Target, an HTH LytTR-type domain-containing protein from Emticicia: MRELFSEEKVSTADRISELLRDFSAEIKIQKVDLINESINWLSPIQQQQSGKSNFKNRFLVKTGNNILFKNIDEIAYFFAEDKIVYLVSVDAKQYIVDYRLEQLETLLNPHVFYRINRKFFIKIDAIQKVKQLSNNRLQLFLKPHFEQEIFISKDKVKEFKAWLDQ

Starting nanobody, numbered sequentially along the chain: QVQLVESGGGSVQAGGSLRLSCAASGSFLSIQNAGWYRQAPGKQRELVAAIDGDGFAKYADFVKGRFTISRDNAKNTVYLQMNSLKPEDTAVYYCKARVLLPGRPYYLKSYWGQGTQVTVSS

The two are predicted to dock like this:
């Protein structure tokens, strides 16, 4: 969240900050650190509830004649086109993956990734900016930038804003 | 500012072969993914094959091993080798390429070729 704001243009960062402030006060990192230190002796159930560790952490991809993996931090977003799903990395390379977007929803951490629509499944860090339209829909801009306009429909805006404020 | 030009279409007897080429020119950093599509008269355009930047490919079910998509990054060219052609393969074949354009952030944009006719007679 902080890196998204500090690396963007001032007007873009201001818009993102305004959107996040509408959802509630931001969580202080200091309190999170104290909670983690204070609950070292708490039950494993509380730790499991705060962070599931069964999500997929990397993807196997082909690069030329080699097989490599992409860590979650290298992923920007996935998109589907003509029954093919592509992984888009933060350096803008694209890889065909053998997953449907619906499968990815069950494999990836829902606090980090969000299903925009039938076409897009994105990581929060890939959001460059969000623009509020006059009809209360949101327009989403990704990095790397995608040629098609990406909208959050009016009926999904509340859910999306709650996801951003987690 | 990016142009795709297909070539290699034509007429061939059933069982024959053709090799389609799609050359990309203009101002771009790289081709990130590409594909071949076809459209027969009165039918919807359909994907034939797709290839990513590292050469990994997927094919439509009707291809059944008869076609091979490939790319030459040095020439910015994408190929479709079509073997064992059937009359039902008759269509206009289109190349599509998604290229990386410079910018902050990087920009991905798709371009289409003009199409090349493939005719397979029985």
């Amino acid at each position: 969240m902080r890196e998204l704001f500090s690396e963007e243009k001032v007007s873009t960062a201001d818009r993102i900050s305004e959107l996040l402030r509408d959802f509630s006060a931001e969580i202080k990192i200091q309190k999170v650190d104290l909670i983690n230190e204070s609950i070292n002796w708490l039950s494993p159930i509380q730790q499991q509830q705060s962070g599931k560790s069964n999500f997929k952490n990397r993807f196997l991809v082909k690069t030329g004649n080699n097989i490599l993996f992409k860590n979650i931090d290298e992923i920007a977003y996935f998109f589907a086109e003509d029954k093919i799903v592509y992984l888009v990395s933060v350096d803008a390379k694209q890889y065909i993956v053998d997953y449907r977007l619906e499968q990815l929803e069950t494999l990836l951490n829902p606090h980090v990734f969000y299903r925009i629509n039938r076409k897009f499944f994105i990581k929060i860090d890939a959001i460059q900016k969000v623009k509020q339209l006059s009809n209360n829909r949101l327009q989403l801009f990704l990095k790397p930038h995608f040629e098609q306009e990406i909208f959050i429909s009016k009926d999904k805006v509340k859910e999306f804003k709650a996801w951003l404020d987690q | 500012q990016v142009q795709l030009v297909e070539s290699g279409g034509g007429s061939v007897q059933a069982g024959g072969s053709l090799r389609l080429s799609c050359a990309a020119s203009g101002s771009f950093l790289s081709i990130q993914n590409a594909g071949w599509y076809r459209q027969a008269p009165g039918k919807q355009r359909e994907l034939v094959a797709a290839i990513d930047g590292d050469g990994f490919a997927k094919y439509a079910d009707f291809v059944k091993g008869r076609f091979t998509i490939s790319r030459d990054n040095a020439k910015n060219t994408v190929y479709l080798q079509m073997n064992s052609l059937k009359p039902e393969d008759t269509a206009v074949y289109y190349c599509k390429a998604r290229v990386l354009l410079p910018g902050r952030p990087y920009y991905l944009k798709s371009y289409w070729g003009q199409g090349t006719q493939v005719t397979v007679s029985s």

All structures here were computed, and each shift in binding reflects a prediction for that variant's interface rather than a measurement.

## Step 1: Position 105

The first change put histidine in place of Pro105, in the binder's CDR3 loop. The proline had packed against the target's Gln128, Lys143 and His145. Histidine was expected to leave binding about as it was. It traded that packing for a hydrogen bond to Gln128, probably an even exchange, and the starting nanobody remained the working design.

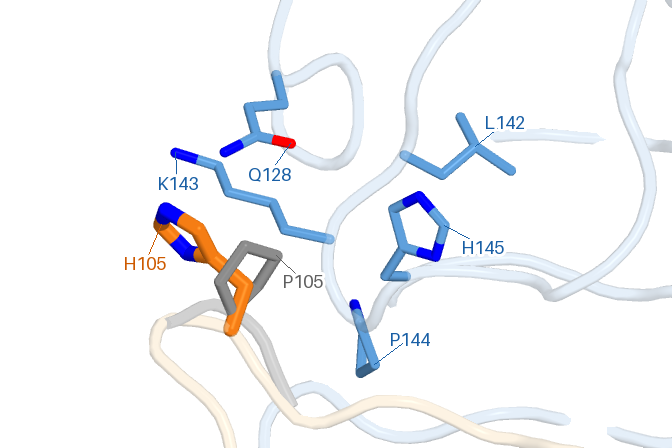
Histidine in place of Pro105 near the target's Gln128, Lys143 and His145, with the old side chain gray, the new one orange and target residues blue. In every panel, a dashed line is a polar contact in that particular model; the text counts only contacts that most of the models share.

## Step 2: Position 110

Arginine went in place of Ser110 in CDR3, whose side chain and backbone both hydrogen-bonded to the target's Glu147. With this change, predicted binding stayed flat. Arginine formed a salt bridge with the target's Glu81 and lay against Glu147, but the serine's bonds and some packing by the binder's Pro105 and Tyr106 disappeared. These losses may have cancelled the favorable charge pairing, and serine stayed.

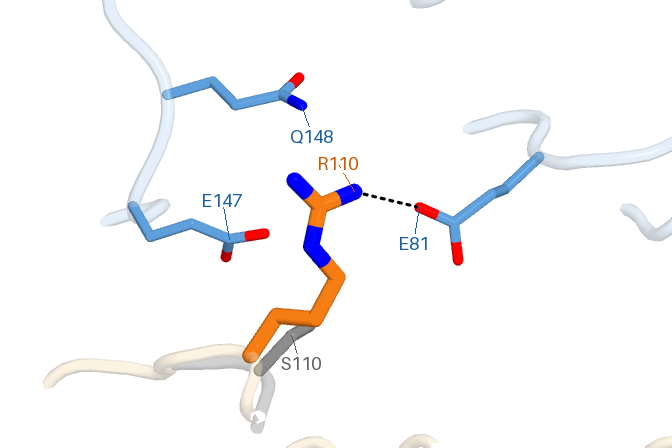
Arginine in place of Ser110, with the target's Glu81 and Glu147.

## Step 3: Position 52

Tyrosine was tried in place of Asp52 in CDR2. The aspartate packed against the target's Tyr95 and Ile96 and hydrogen-bonded to the Ile96 backbone. The modelled interface after this change was far less stable, and tyrosine was rejected. No reliable binding arrangement emerged, so its contacts could not be read. Perhaps the ring was too bulky to sit against the target's strand.

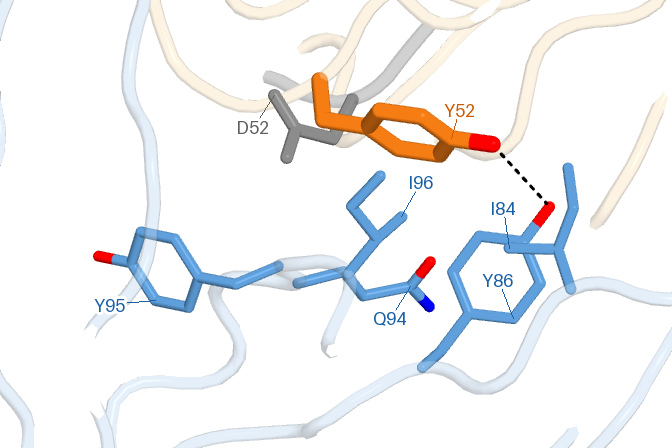
Tyrosine in place of Asp52, with the target's Tyr86, Tyr95 and Ile96.

## Step 4: Positions 52 and 106

This step combined glutamine in place of Asp52 with methionine in place of Tyr106 in CDR3. Asp52 bonded to the target's Ile96, while Tyr106 touched the target's Ala92 and made a backbone-to-backbone hydrogen bond with its His145. The pair was expected to leave binding essentially unchanged and was not kept.

Glutamine bonded to the backbones of the target's Lys62 and Ile96 and packed on Tyr95, and methionine retained the His145 bond. Preserving these links probably helped, although the binder's Asp54 lost a backbone bond and its Arg98 a salt bridge.

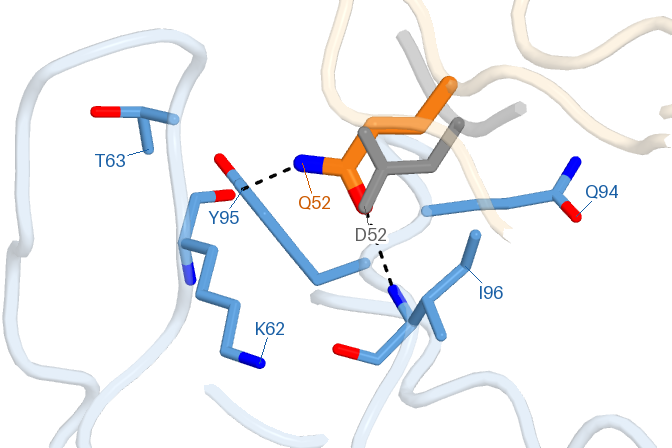
Glutamine in place of Asp52, with the target's Lys62, Tyr95 and Ile96.

## Step 5: Position 108

Glutamine went in place of Leu108, a CDR3 residue whose backbone bonded to those of the target's His145 and Glu147. With glutamine there, computed binding held level. Those bonds gave way to new ones with the target's Gln94 and the backbone of its Ala92, while a few contacts shifted elsewhere. One set of polar links seemed to substitute for another, and leucine stayed.

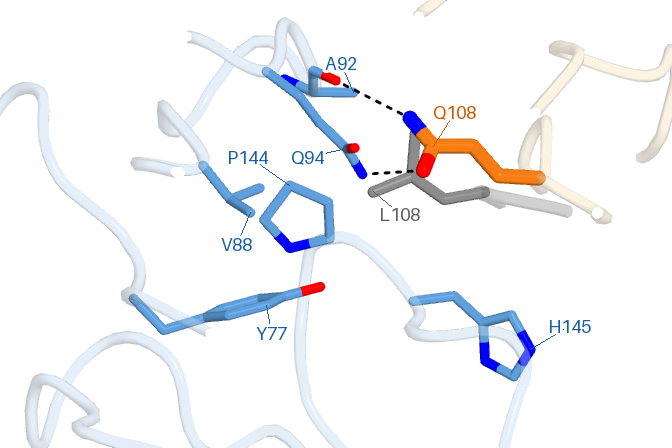
Glutamine in place of Leu108, with the target's Ala92, Gln94 and His145.

## Step 6: Positions 54 and 56

CDR2 received glycine in place of Asp54 and alanine in place of Phe56. Asp54 had touched and hydrogen-bonded to the target's Thr63, with a backbone bond to its Gly64. Phe56 had rested on the target's Lys62 and Ile96. The predicted interface after these changes was more stable, and this variant became the working design.

Only the Gly64 bond and packing on Lys62 remained at these positions, so the contacts did not explain the gain. Glycine's flexible backbone may have eased the loop's turn, but neither change was tested alone.

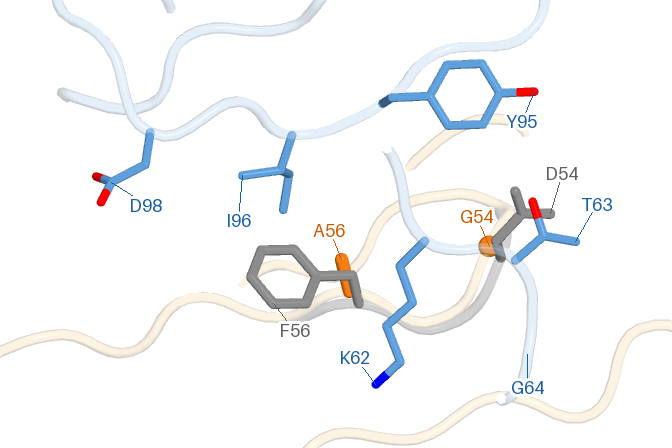
Glycine in place of Asp54 and alanine in place of Phe56, with the target's Lys62, Thr63, Gly64 and Ile96.

## Step 7: Position 52

Leucine was put in place of Asp52, which still lay against the target's Tyr95 and bonded to its Ile96. Leucine was expected to weaken binding greatly and was discarded. It packed on both residues but made no hydrogen bond, and in CDR1 the binder's Gln32 lost the target's Gln94 while Asn33 lost Tyr86. Since leucine resembles aspartate in shape, the missing polar group was the likely cause.

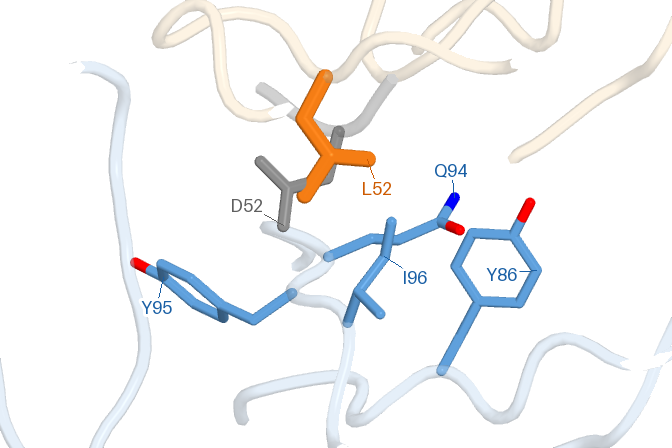
Leucine in place of Asp52, with the target's Tyr95 and Ile96.

## Step 8: Positions 52 and 54

Glutamine in place of Asp52 was paired with threonine in place of Gly54. The old residues bonded to the backbones of the target's Ile96 and Gly64, respectively. With both changes applied, predicted binding fell sharply, and neither was kept. The binder found no dependable placement. Glutamine had been tolerated in step 4, which cast suspicion on threonine, whose branched side chain restricts the backbone. However, the surrounding loop had changed since then.

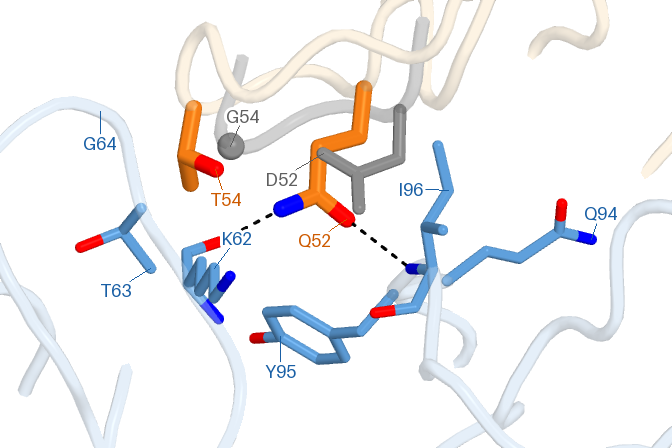
Glutamine in place of Asp52 and threonine in place of Gly54, with the target's Lys62, Gly64 and Ile96.

## Step 9: Positions 54 and 57

CDR2 next took tryptophan in place of Gly54 and arginine in place of Ala57. Gly54 bonded to the target's Gly64, whereas Ala57 only grazed its Ile96. The resulting interface was modelled as much less stable, so the working design stood.

Tryptophan packed on the target's Thr63 and Tyr95 without the Gly64 bond, and arginine found no lasting partner. The binder's Ala56, Lys58 and Tyr107 also lost packing. The added bulk may have displaced the loop, though either change could have been responsible.

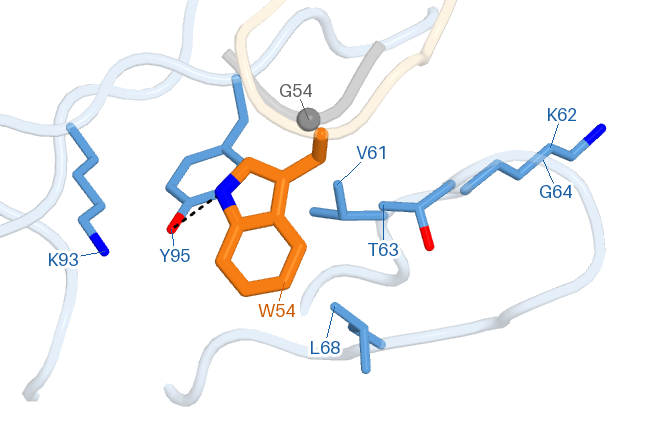
Tryptophan in place of Gly54, with the target's Thr63, Gly64 and Tyr95.

## Step 10: Positions 105 and 110

CDR3 received glutamine in place of Pro105 and asparagine in place of Ser110. Pro105 touched the target's Gln128, Lys143 and His145, and Ser110 bonded to its Glu147. Together the changes were expected to weaken binding, and both were dropped.

Glutamine made no consistent contact, and asparagine kept only the backbone bond to Glu147. The binder's Tyr106 gained packing, but its Arg98 and Tyr107 lost Glu147 and its Leu108 lost His145. Each position had tolerated a different substitution alone, so the combination may have loosened the loop.

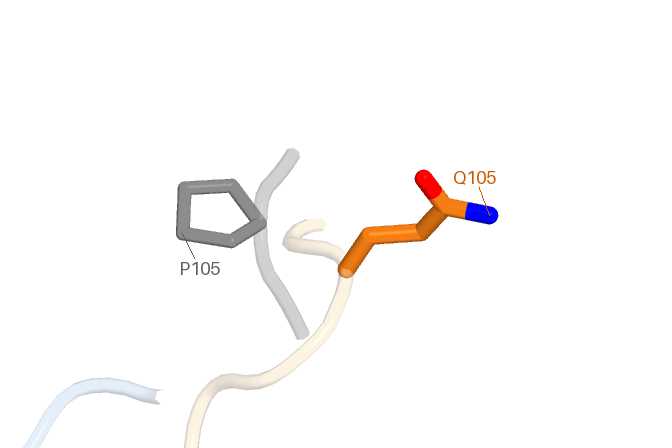
Glutamine in place of Pro105, with the old binder overlaid on the new pose and no target residue near enough to draw.

## Step 11: Position 56

Arginine was tried in place of Ala56, which touched the target's Lys62 from CDR2. With arginine there, predicted binding stayed about the same. It packed on the target's Ile96, bonded to that residue's backbone and formed a salt bridge with Asp98. The cost of immobilizing a long, well-hydrated side chain may have offset these contacts, and alanine was retained.

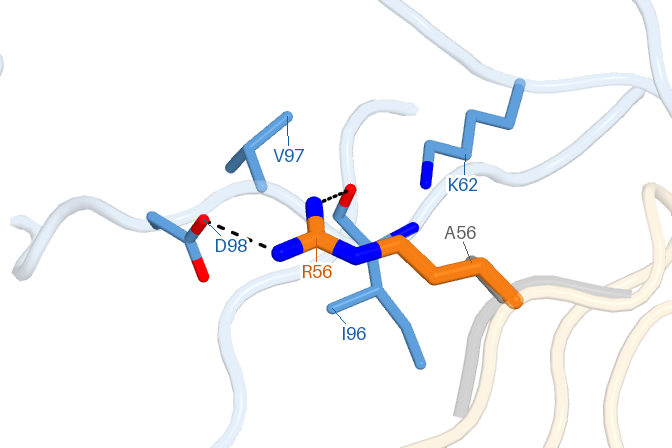
Arginine in place of Ala56, with the target's Lys62, Ile96 and Asp98.

## Step 12: Position 109

Tyrosine went in place of Lys109, a CDR3 residue that just brushed the target's Glu147. The computed interface was about as stable as before. Tyrosine was equally peripheral, which probably explained the result, although the binder's Gln32 lost the target's Gln94 and its Arg98 lost Phe146. Lysine stayed.

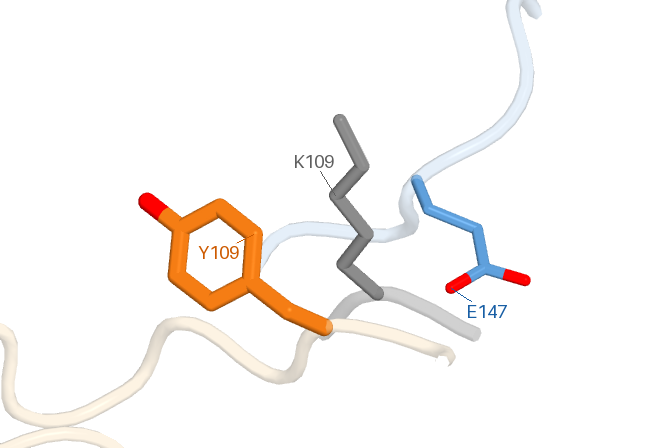
Tyrosine in place of Lys109, with the target's Glu147.

## Step 13: Position 108

Phenylalanine was put in place of Leu108, which met the target's His145 and Glu147 through its backbone. This change was expected to improve binding, and it joined the working design. The ring packed against the target's Val88, Ala92, Gln94 and Pro144, while the backbone kept its bond to His145. It probably filled a largely nonpolar hollow more completely than leucine or glutamine had.

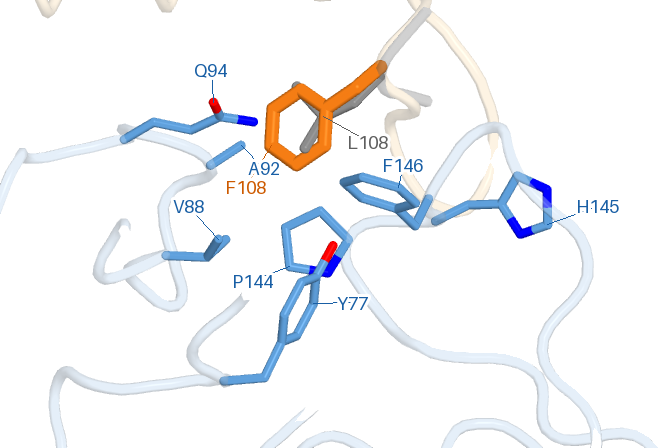
Phenylalanine in place of Leu108, with the target's Val88, Ala92, Gln94 and Pro144.

## Step 14: Position 107

Glutamate went in place of Tyr107, which lay against the target's His145 from CDR3. With glutamate, modelled binding stayed flat. It touched His145 too, suggesting that this contact needed no aromatic ring. The binder's Tyr106 and Phe108 gained packing while its Pro105 lost some, and the change was not adopted.

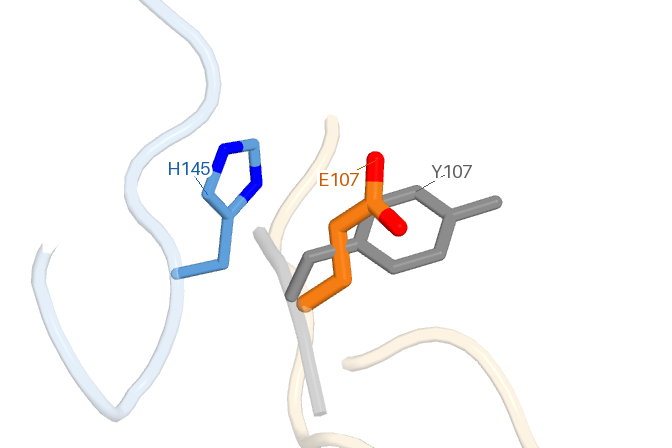
Glutamate in place of Tyr107, with the target's His145.

## Step 15: Positions 55 and 108

This step paired glutamine in place of Gly55 in CDR2 with arginine in place of Phe108. Gly55 hardly reached the target's Lys62, while Phe108 packed among its Val88, Ala92, Gln94 and Pro144. The predicted interface was far less stable afterwards, and the pair was rejected.

Glutamine made no stable contact, and arginine only bonded to the Ala92 backbone. The binder's Gln32 and Leu100 also lost their partners. A charge probably suited the hollow poorly, but removing glycine could also have strained CDR2.

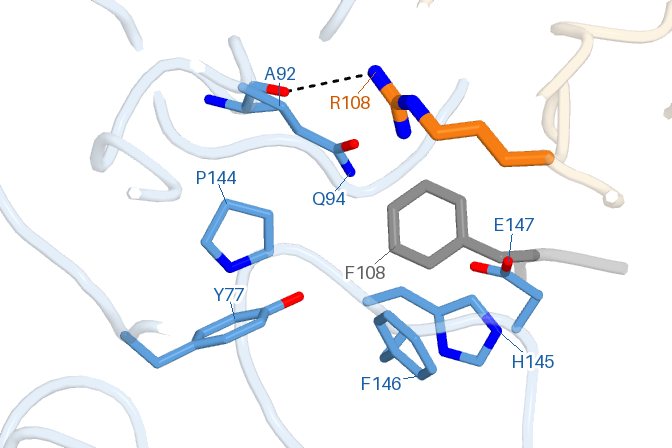
Arginine in place of Phe108, with the target's Ala92, Gln94 and Pro144.

## Step 16: Position 106

Leucine was tried in place of Tyr106, whose backbone bonded to the target's His145. It was expected to leave binding much as it was. Leucine kept that bond and added packing on the target's Ala92. As with methionine earlier, the backbone seemed to matter more than the side chain, and tyrosine stayed.

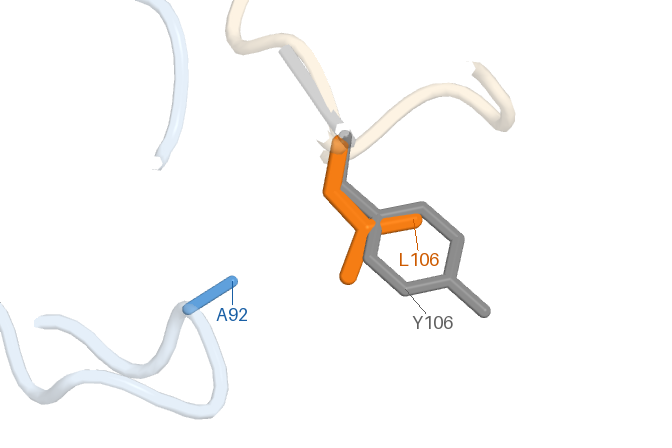
Leucine in place of Tyr106, with the target's Ala92.

## Step 17: Position 100

Threonine went in place of Leu100, which rested on the target's Ala92 from CDR3. With this change, predicted binding held steady. Threonine replaced the packing with a hydrogen bond to the Ala92 backbone, apparently a comparable contribution, and was not carried forward.

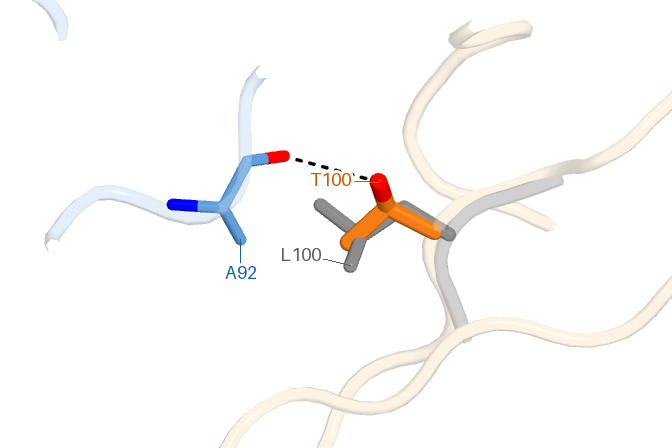
Threonine in place of Leu100, with the target's Ala92.

## The final design and the target's preferences

The best design carried glycine in place of Asp54, alanine in place of Phe56 and phenylalanine in place of Leu108. It was predicted to bind far better than the starting nanobody, with a confidently modelled interface.

Final sequence: QVQLVESGGGSVQAGGSLRLSCAASGSFLSIQNAGWYRQAPGKQRELVAAIDGGGAAKYADFVKGRFTISRDNAKNTVYLQMNSLKPEDTAVYYCKARVLLPGRPYYFKSYWGQGTQVTVSS

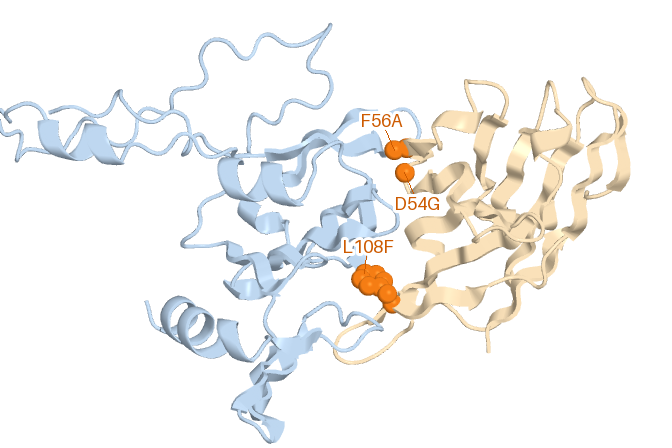
The final complex, with the target pale blue, the binder pale orange and the side chains that differ from the start as orange spheres.

The predictions favored an aromatic ring at binder position 108, against the target's Val88, Ala92, Gln94 and Pro144. At 52 they favored a compact polar side chain able to bond to the target's Ile96 backbone. Glycine at 54 with alanine at 56 suited the surface around the target's Lys62 and Gly64, although 56 also accepted arginine. Positions 100, 105, 106, 107, 109 and 110 tolerated the single changes tried.

Other contacts came from binder residues that were never varied, so their importance remained untested. Gln32 and Asn33 met the target's Gln94, Tyr37 and Leu47 met its Asp82, and Lys58, Lys96 and Arg98 paired with its Asp98, Glu81 and Glu147.

The predictions argued against leucine or tyrosine at 52, and against loosening CDR3 from the target's His145 and Glu147. Less certainly, because these came in pairs, they disfavored branched or bulky residues at 54 and arginine at 108.